Researcher: A loop phenylalanine, surrounded by binder side chains, marks our site on UPF0146 protein MOIL_01034 from Euryarchaeota.

The target reads: MFRFNNLAEYIIKNYSGMVVEIGVGYNFYVGKALYEKMQYFATDIKEIKNPPFNMVIDDVFDPDLPLYEGAKLLLSINPPEEIQPAICELGRTVSSSVIIKPLNDETIDFKRYYKEVSIINYKKSHFYELKSPR

The starting nanobody, numbered sequentially along its chain, reads: EVQLLESGGGEVQPGGSLRLSCAASGFTFSDYAMSWYRQAPGKQREWVSVISKRGHTFYAESVKGRFTISRDNAKNTLYLQMSSLRAEDTAVYYCAKLTMYSFNDLTTYWGQGTLVTVKP

Here is the predicted structure of the unmutated complex.
Amino acid sequence: MFRFNNLAEYIIKNYSGMVVEIGVGYNFYVGKALYEKMQYFATDIKEIKNPPFNMVIDDVFDPDLPLYEGAKLLLSINPPEEIQPAICELGRTVSSSVIIKPLNDETIDFKRYYKEVSIINYKKSHFYELKSPR
Amino acid sequence: EVQLLESGGGEVQPGGSLRLSCAASGFTFSDYAMSWYRQAPGKQREWVSVISKRGHTFYAESVKGRFTISRDNAKNTLYLQMSSLRAEDTAVYYCAKLTMYSFNDLTTYWGQGTLVTVKP
Repeated sequence: MFRFNNLAEYIIKNYSGMVVEIGVGYNFYVGKALYEKMQYFATDIKEIKNPPFNMVIDDVFDPDLPLYEGAKLLLSINPPEEIQPAICELGRTVSSSVIIKPLNDETIDFKRYYKEVSIINYKKSHFYELKSPR
Repeated sequence: EVQLLESGGGEVQPGGSLRLSCAASGFTFSDYAMSWYRQAPGKQREWVSVISKRGHTFYAESVKGRFTISRDNAKNTLYLQMSSLRAEDTAVYYCAKLTMYSFNDLTTYWGQGTLVTVKP
């Protein structure tokens, strides 16, 4: 619970511009903290019941690229390992930074996609930040 | 109801090749990403590969360059071409339909599996 609030605090402090949360599922904690403070929307492959913020149905394996044009950050919480490569490829394609907060530290090799990969421990929130050079 | 039937498993020598198939029914196959997983004896099931509904492919590091996932939407069939097989590839291979991206809410429909054995 506090891990998601601190992740949101990190994002608000370190990013200005559009943030897109990929694969939001039913985890609304970060989106609730972001959507009133910055440009934010969420995606998932299926319609999610009663999201408290704007949501678009989109498939990260075959993304509708115009949705992501100008994104400064792509965010994904607890993404299964099989979607992490697609998130990273999308981020590279649209020149966005990526934050992945994995469940149980299950990650792919992010350095195959981004030169700047950091493991961040911000106020007990543990996540990976993949920085776009721009 | 969703049904996934894997086939094409068997015994093979190291360095050999096999082609797995998965016959799908009970859903609009072309609307979904499809995946292969495997489970070796005494190990947890692990992701192998995914193919998007439009044919984009992604692979686990351990199989990249050796395995090729493909699909035939007209035949409702998913394939895995395996080459340069190693002993560590011995596992039951499962076809999967993915319905969610979030880990804690992932609904995955599984087939019965097909056994691949790479002889020592």

Modeller: That is the target's Phe61, which all three binding loops (CDRs) touch, while the nanobody's framework meets target Glu82 and Arg112. Every structure and binding outcome here is predicted, not measured.

Researcher: Would Ser52Tyr, in CDR2, be preferred over the starting template?

Modeller: No, the template is predicted to bind far better. Ser52 rests against target Phe61 and hydrogen-bonds to Asp62. The mutant has no reliable pose, perhaps because tyrosine is too bulky.

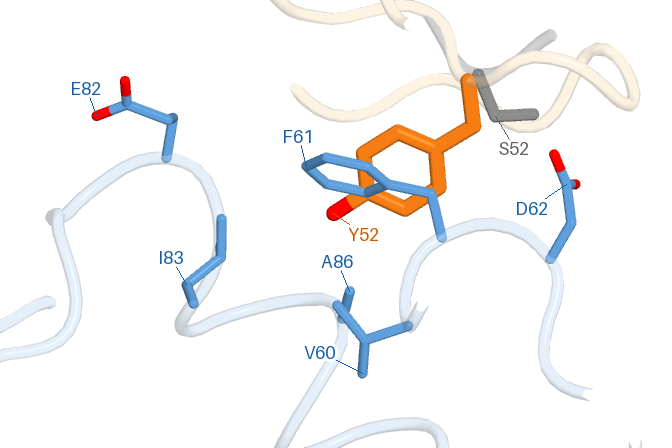
Ser52Tyr overlaid on the earlier pose, with the old side chain gray, the new orange, and target residues, including Phe61 and Asp62, blue. Each close-up shows one of several predicted models, with close polar atoms joined by dashes; the text goes by what most predictions agree on, which may be fewer bonds.

Researcher: If Phe58Met were made in CDR2, would binding suffer?

Modeller: Yes, predicted binding suffers badly. The ring lies against target Phe61, Pro85, Ala86 and Glu89. Methionine yields no dependable placement, suggesting that a flexible chain cannot replace that broad face.

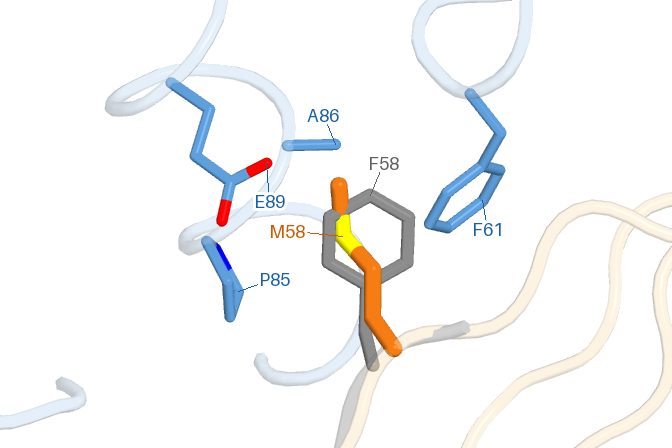
Phe58Met beside target Phe61, Pro85, Ala86 and Glu89.

Researcher: Were CDR3 to carry Ser102Gln/Asn104Val, how would the binder fare?

Modeller: Likely on par with the template, which stays. Both original residues only graze the target. Gln102 hydrogen-bonds to the backbone of target Val24 and Ile77, and Val104 meets target Pro80, without evident benefit.

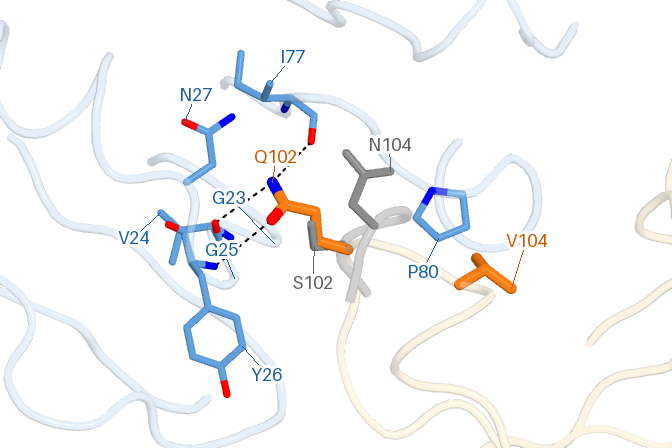
Ser102Gln/Asn104Val near target Val24, Ile77 and Pro80.

Researcher: Would Ser52Met be preferred over the template?

Modeller: No, its modelled binding is far weaker, with no trustworthy pose. Methionine is larger than serine and lacks the hydroxyl for bonding to target Asp62; either could matter.

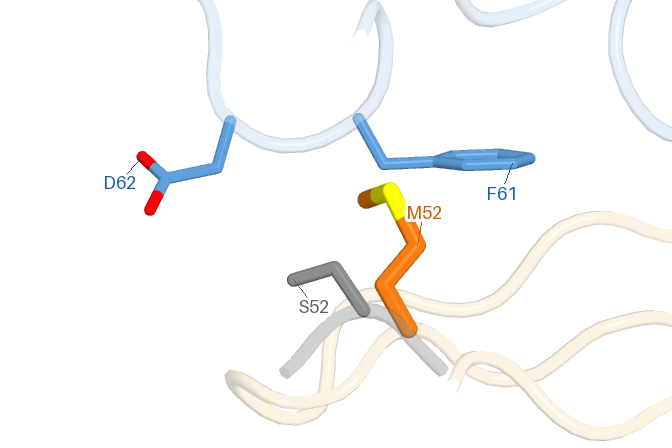
Ser52Met beside target Phe61 and Asp62.

Researcher: Would binding suffer with Tyr101Phe in CDR3?

Modeller: No, predicted binding actually improves, making this the template. Tyr101 contacts target Ile45, Val60, Phe61 and Ile83 and hydrogen-bonds to Asp59; Phe101 only brushes target Ile45 and Lys46. The gain may come from a shift in pose: binder Met100 trades target Lys46 for Phe61, while binder Phe103 reaches target Gly23 and forms a backbone hydrogen bond to Asp44.

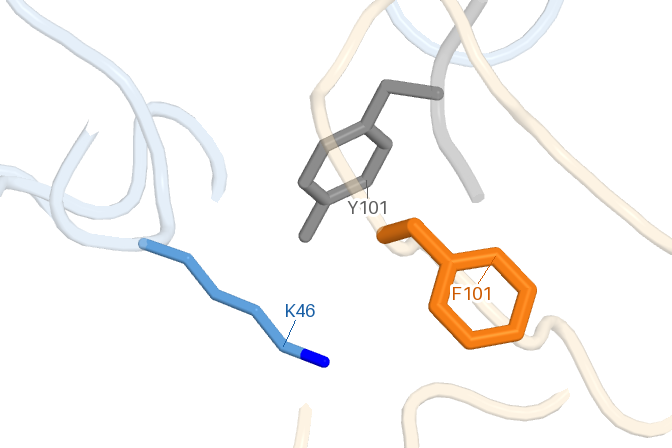
Tyr101Phe near target Lys46, with the old binder overlaid on the new pose.

Researcher: How would Leu106Asn, in CDR3, fare?

Modeller: Likely level with the template, so it is not kept. Position 106 loses target Pro80 and the pose moves, breaking contacts including binder Ser52's bond to target Asp62. The framework may compensate: Ser35 bonds to target Glu82, and Trp47 meets target Glu81 and Ile108.

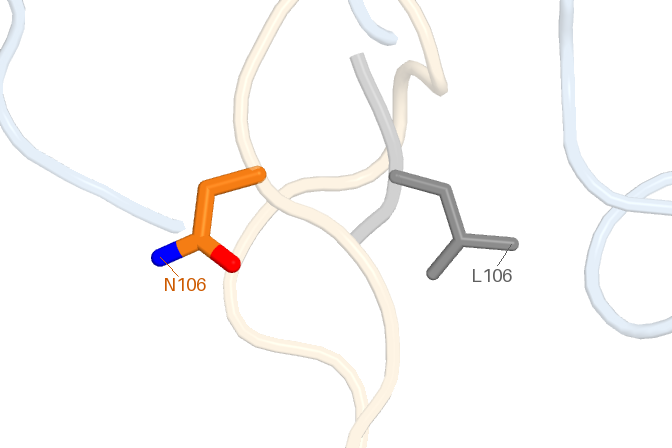
Leu106Asn, with the old binder overlaid on the new pose.

Researcher: Would Phe101Lys/Ser102Phe be preferred?

Modeller: Yes, it is predicted to bind better and becomes the template. Position 101 still only skims the target. Where Ser102 makes slight contact, Phe102 nestles against target Gly25, Tyr26, Asp44, Lys46 and Ile48. Filling that patch plausibly helps, though neither mutation is tested alone.

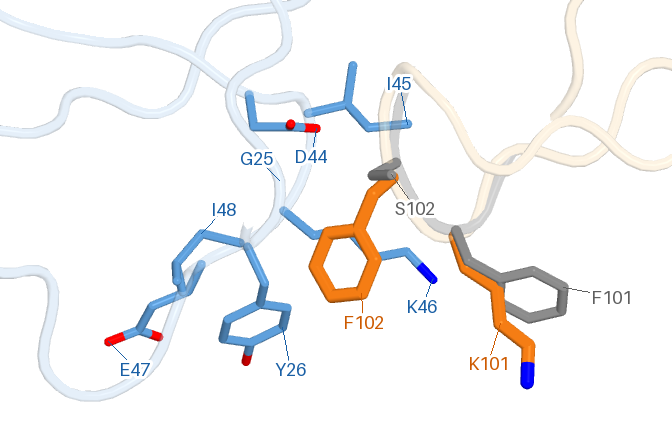
Phe101Lys/Ser102Phe near target Tyr26, Asp44, Lys46 and Ile48.

Researcher: If Leu106Asn were made on this template, would binding suffer?

Modeller: Yes, computed binding falls sharply, and no convincing pose emerges. Leu106 now touches target Glu82 as well as Pro80. Perhaps the remodelled loop can no longer rearrange around a polar replacement, so earlier tolerance is a poor guide.

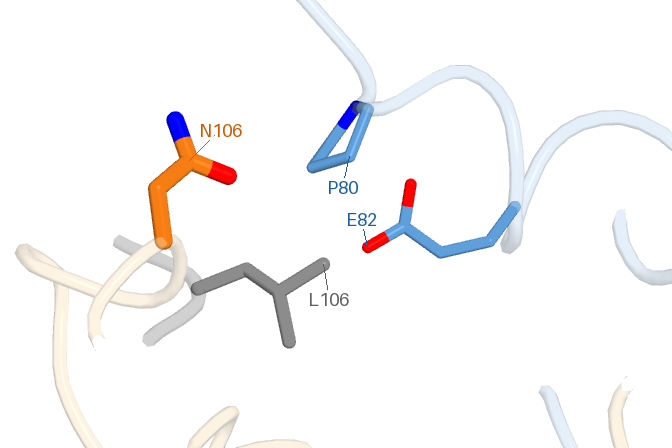
Leu106Asn beside target Pro80 and Glu82.

Researcher: Were the binder to carry Phe58Leu/Asn104Ala, how would it fare?

Modeller: Likely far worse, with its placement uncertain. Phe58 spans target Phe61 and the helix around Ala86, whereas Asn104 hardly reaches target Asn78. Losing the ring is the likelier cause, given Phe58Met, but the pair does not isolate it.

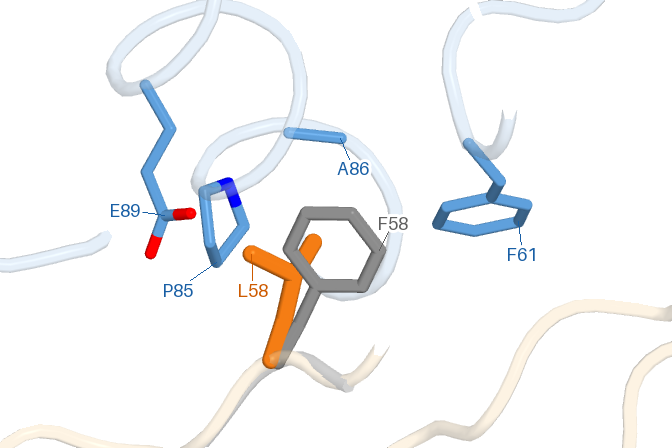
Phe58Leu overlaid on the earlier pose, near target Phe61, Pro85, Ala86 and Glu89.

Researcher: Would Met100Trp, in CDR3, be preferred?

Modeller: No; neither is predicted to bind better, and the template stands. Tryptophan keeps methionine's contacts with target Ile45 and Phe61 and adds Pro80 and Ile83. However, binder Ala33 loses target Phe61, possibly cancelling the gain.

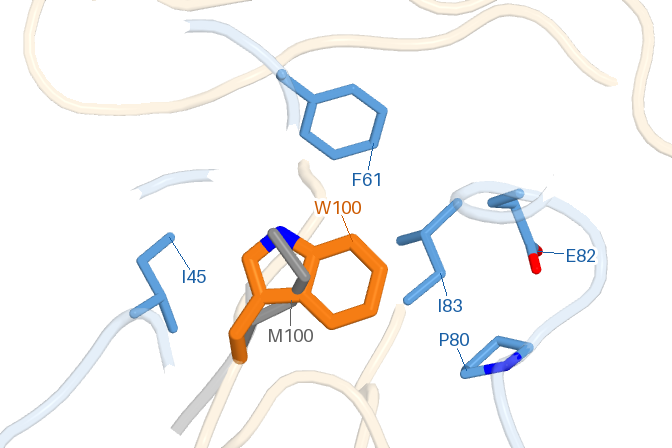
Met100Trp among target Ile45, Phe61, Pro80 and Ile83.

Researcher: Would Ala33Arg, in CDR1, hurt binding?

Modeller: Yes, severely, in the prediction. Arginine retains alanine's contact with target Phe61 and adds a salt bridge to Asp59, so the contacts do not explain the loss.

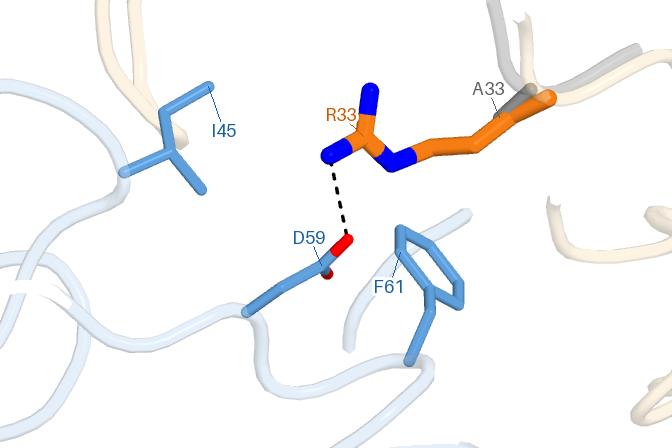
Ala33Arg near target Ile45, Asp59 and Phe61.

Researcher: How would Ser52Thr/Phe103Met fare?

Modeller: Likely far worse, with no reliable pose. Threonine adds a branch where serine bonds to target Asp62. Methionine replaces a CDR3 ring lodged against target Ile22, Gly23, Val60 and Ile83. Either change could spoil the fit.

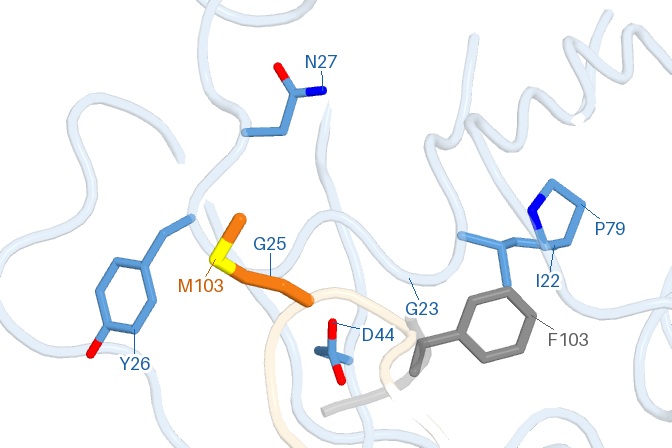
Phe103Met overlaid on the earlier pose, near target Ile22, Gly23 and Asp44.

Researcher: Would Met100Phe be preferred over the template?

Modeller: Yes, it is expected to bind better and is carried forward. The side chain keeps target Phe61 and exchanges Ile45 for Ile83. A single rigid ring may fit this hydrophobic spot better than flexible methionine or larger tryptophan.

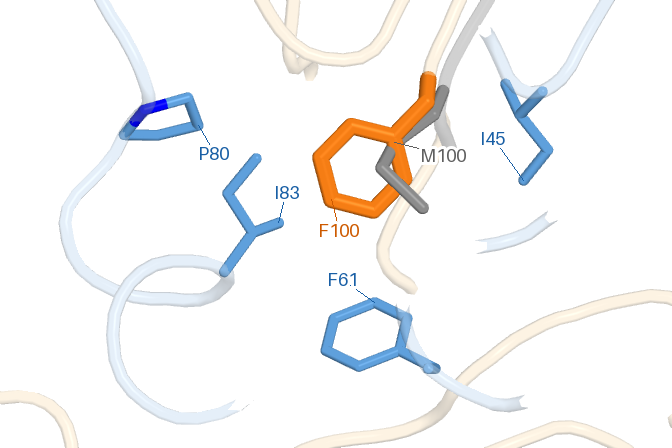
Met100Phe among target Ile45, Phe61, Pro80 and Ile83.

Researcher: If His56Asp were made in CDR2, would binding suffer?

Modeller: Yes, modelled binding drops steeply, leaving the pose unresolved. Histidine hydrogen-bonds to the backbone of target Phe61. Aspartate cannot ordinarily donate such a bond, and target Asp62 may repel it.

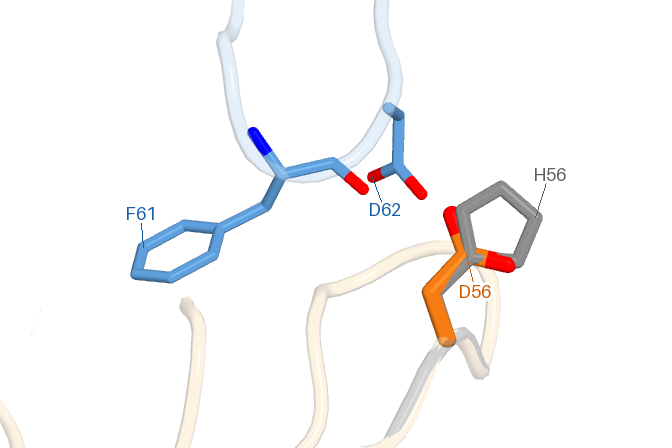
His56Asp overlaid on the earlier pose, beside target Phe61 and Asp62.

Researcher: Were the binder to carry Arg54Pro/Phe100Leu, how would it fare?

Modeller: Likely far worse. In CDR2, proline still touches target Asp62. Leu100 keeps target Ile83 and gains a backbone hydrogen bond to Lys46, but loses Phe61. Binder Ala33 also leaves that ring, and Ser52 loses its bond to target Asp62. Either mutation could be responsible.

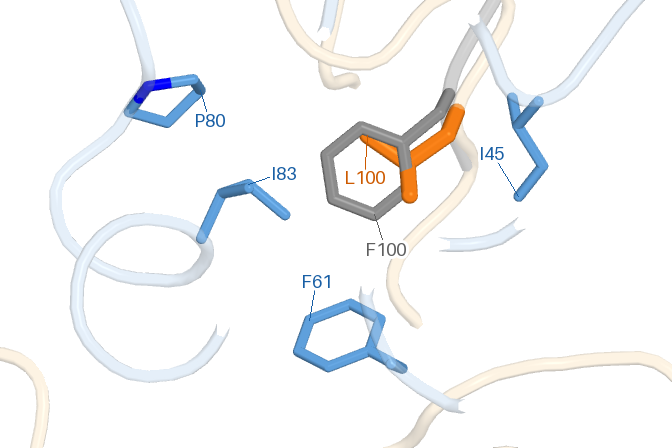
Phe100Leu among target Ile45, Phe61, Pro80 and Ile83.

Researcher: Would Arg54Gly/Phe103Leu be preferred?

Modeller: No; predicted binding is about equal, so the template remains. Gly54 replaces packing against target Asp62 with a backbone hydrogen bond. Leu103 keeps target Gly23, Ile45, Val60 and the backbone bond to Asp44, but gives up Asp59, Phe61 and Ile83. Binder Ala33 and Asn104 also lose contacts; why this costs so little is unclear.

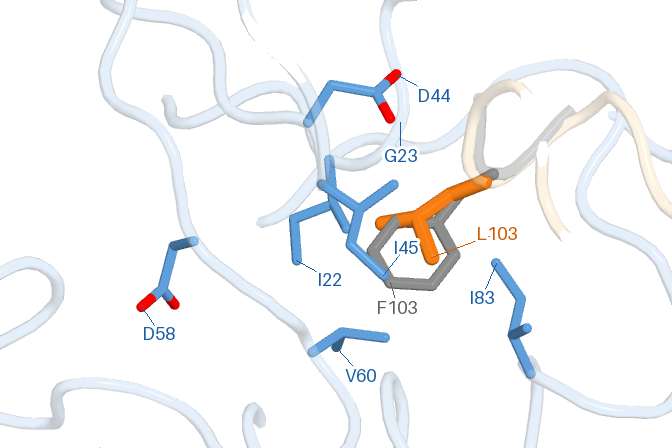
Phe103Leu near target Gly23, Asp44, Ile45 and Val60.

Researcher: Which design comes out best overall?

Modeller: Met100Phe/Tyr101Lys/Ser102Phe, which has a confidently modelled interface and is predicted to bind far better than the start.

Its sequence is: EVQLLESGGGEVQPGGSLRLSCAASGFTFSDYAMSWYRQAPGKQREWVSVISKRGHTFYAESVKGRFTISRDNAKNTLYLQMSSLRAEDTAVYYCAKLTFKFFNDLTTYWGQGTLVTVKP

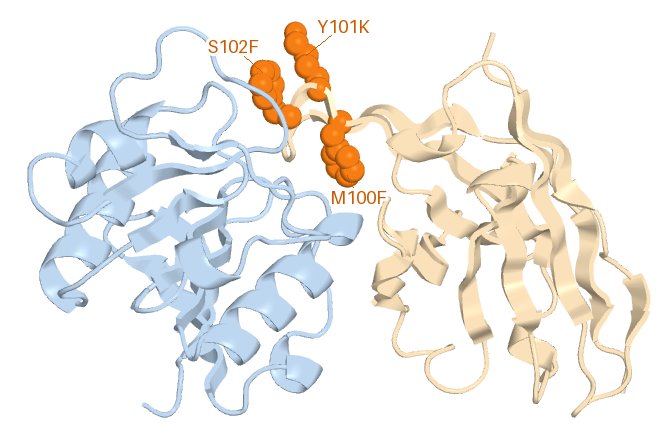
The final complex, with the target pale blue, the binder pale orange and Met100Phe/Tyr101Lys/Ser102Phe as orange spheres.

Researcher: What does this target want from a binder?

Modeller: The predictions favor enclosing target Phe61 with small Ala33 and Ser52, hydrophobic Val50, and aromatic Phe58 and Phe100. Binder Ser52 and His56 supply hydrogen bonds at that loop, while framework Tyr37 and Glu61 engage target Glu82 and Arg112.

In CDR3, they favor Phe102 beside target Tyr26, tested only together with Lys101, and leucine at 106. Position 103 suits a hydrophobic residue whose backbone bonds to target Asp44: phenylalanine, or leucine when paired with Gly54.

They disfavor bulk at binder position 52, arginine at 33, aspartate at 56, losing the ring at 58, and asparagine at 106 once Lys101 and Phe102 are present. Extra contacts alone do not assure better predicted binding.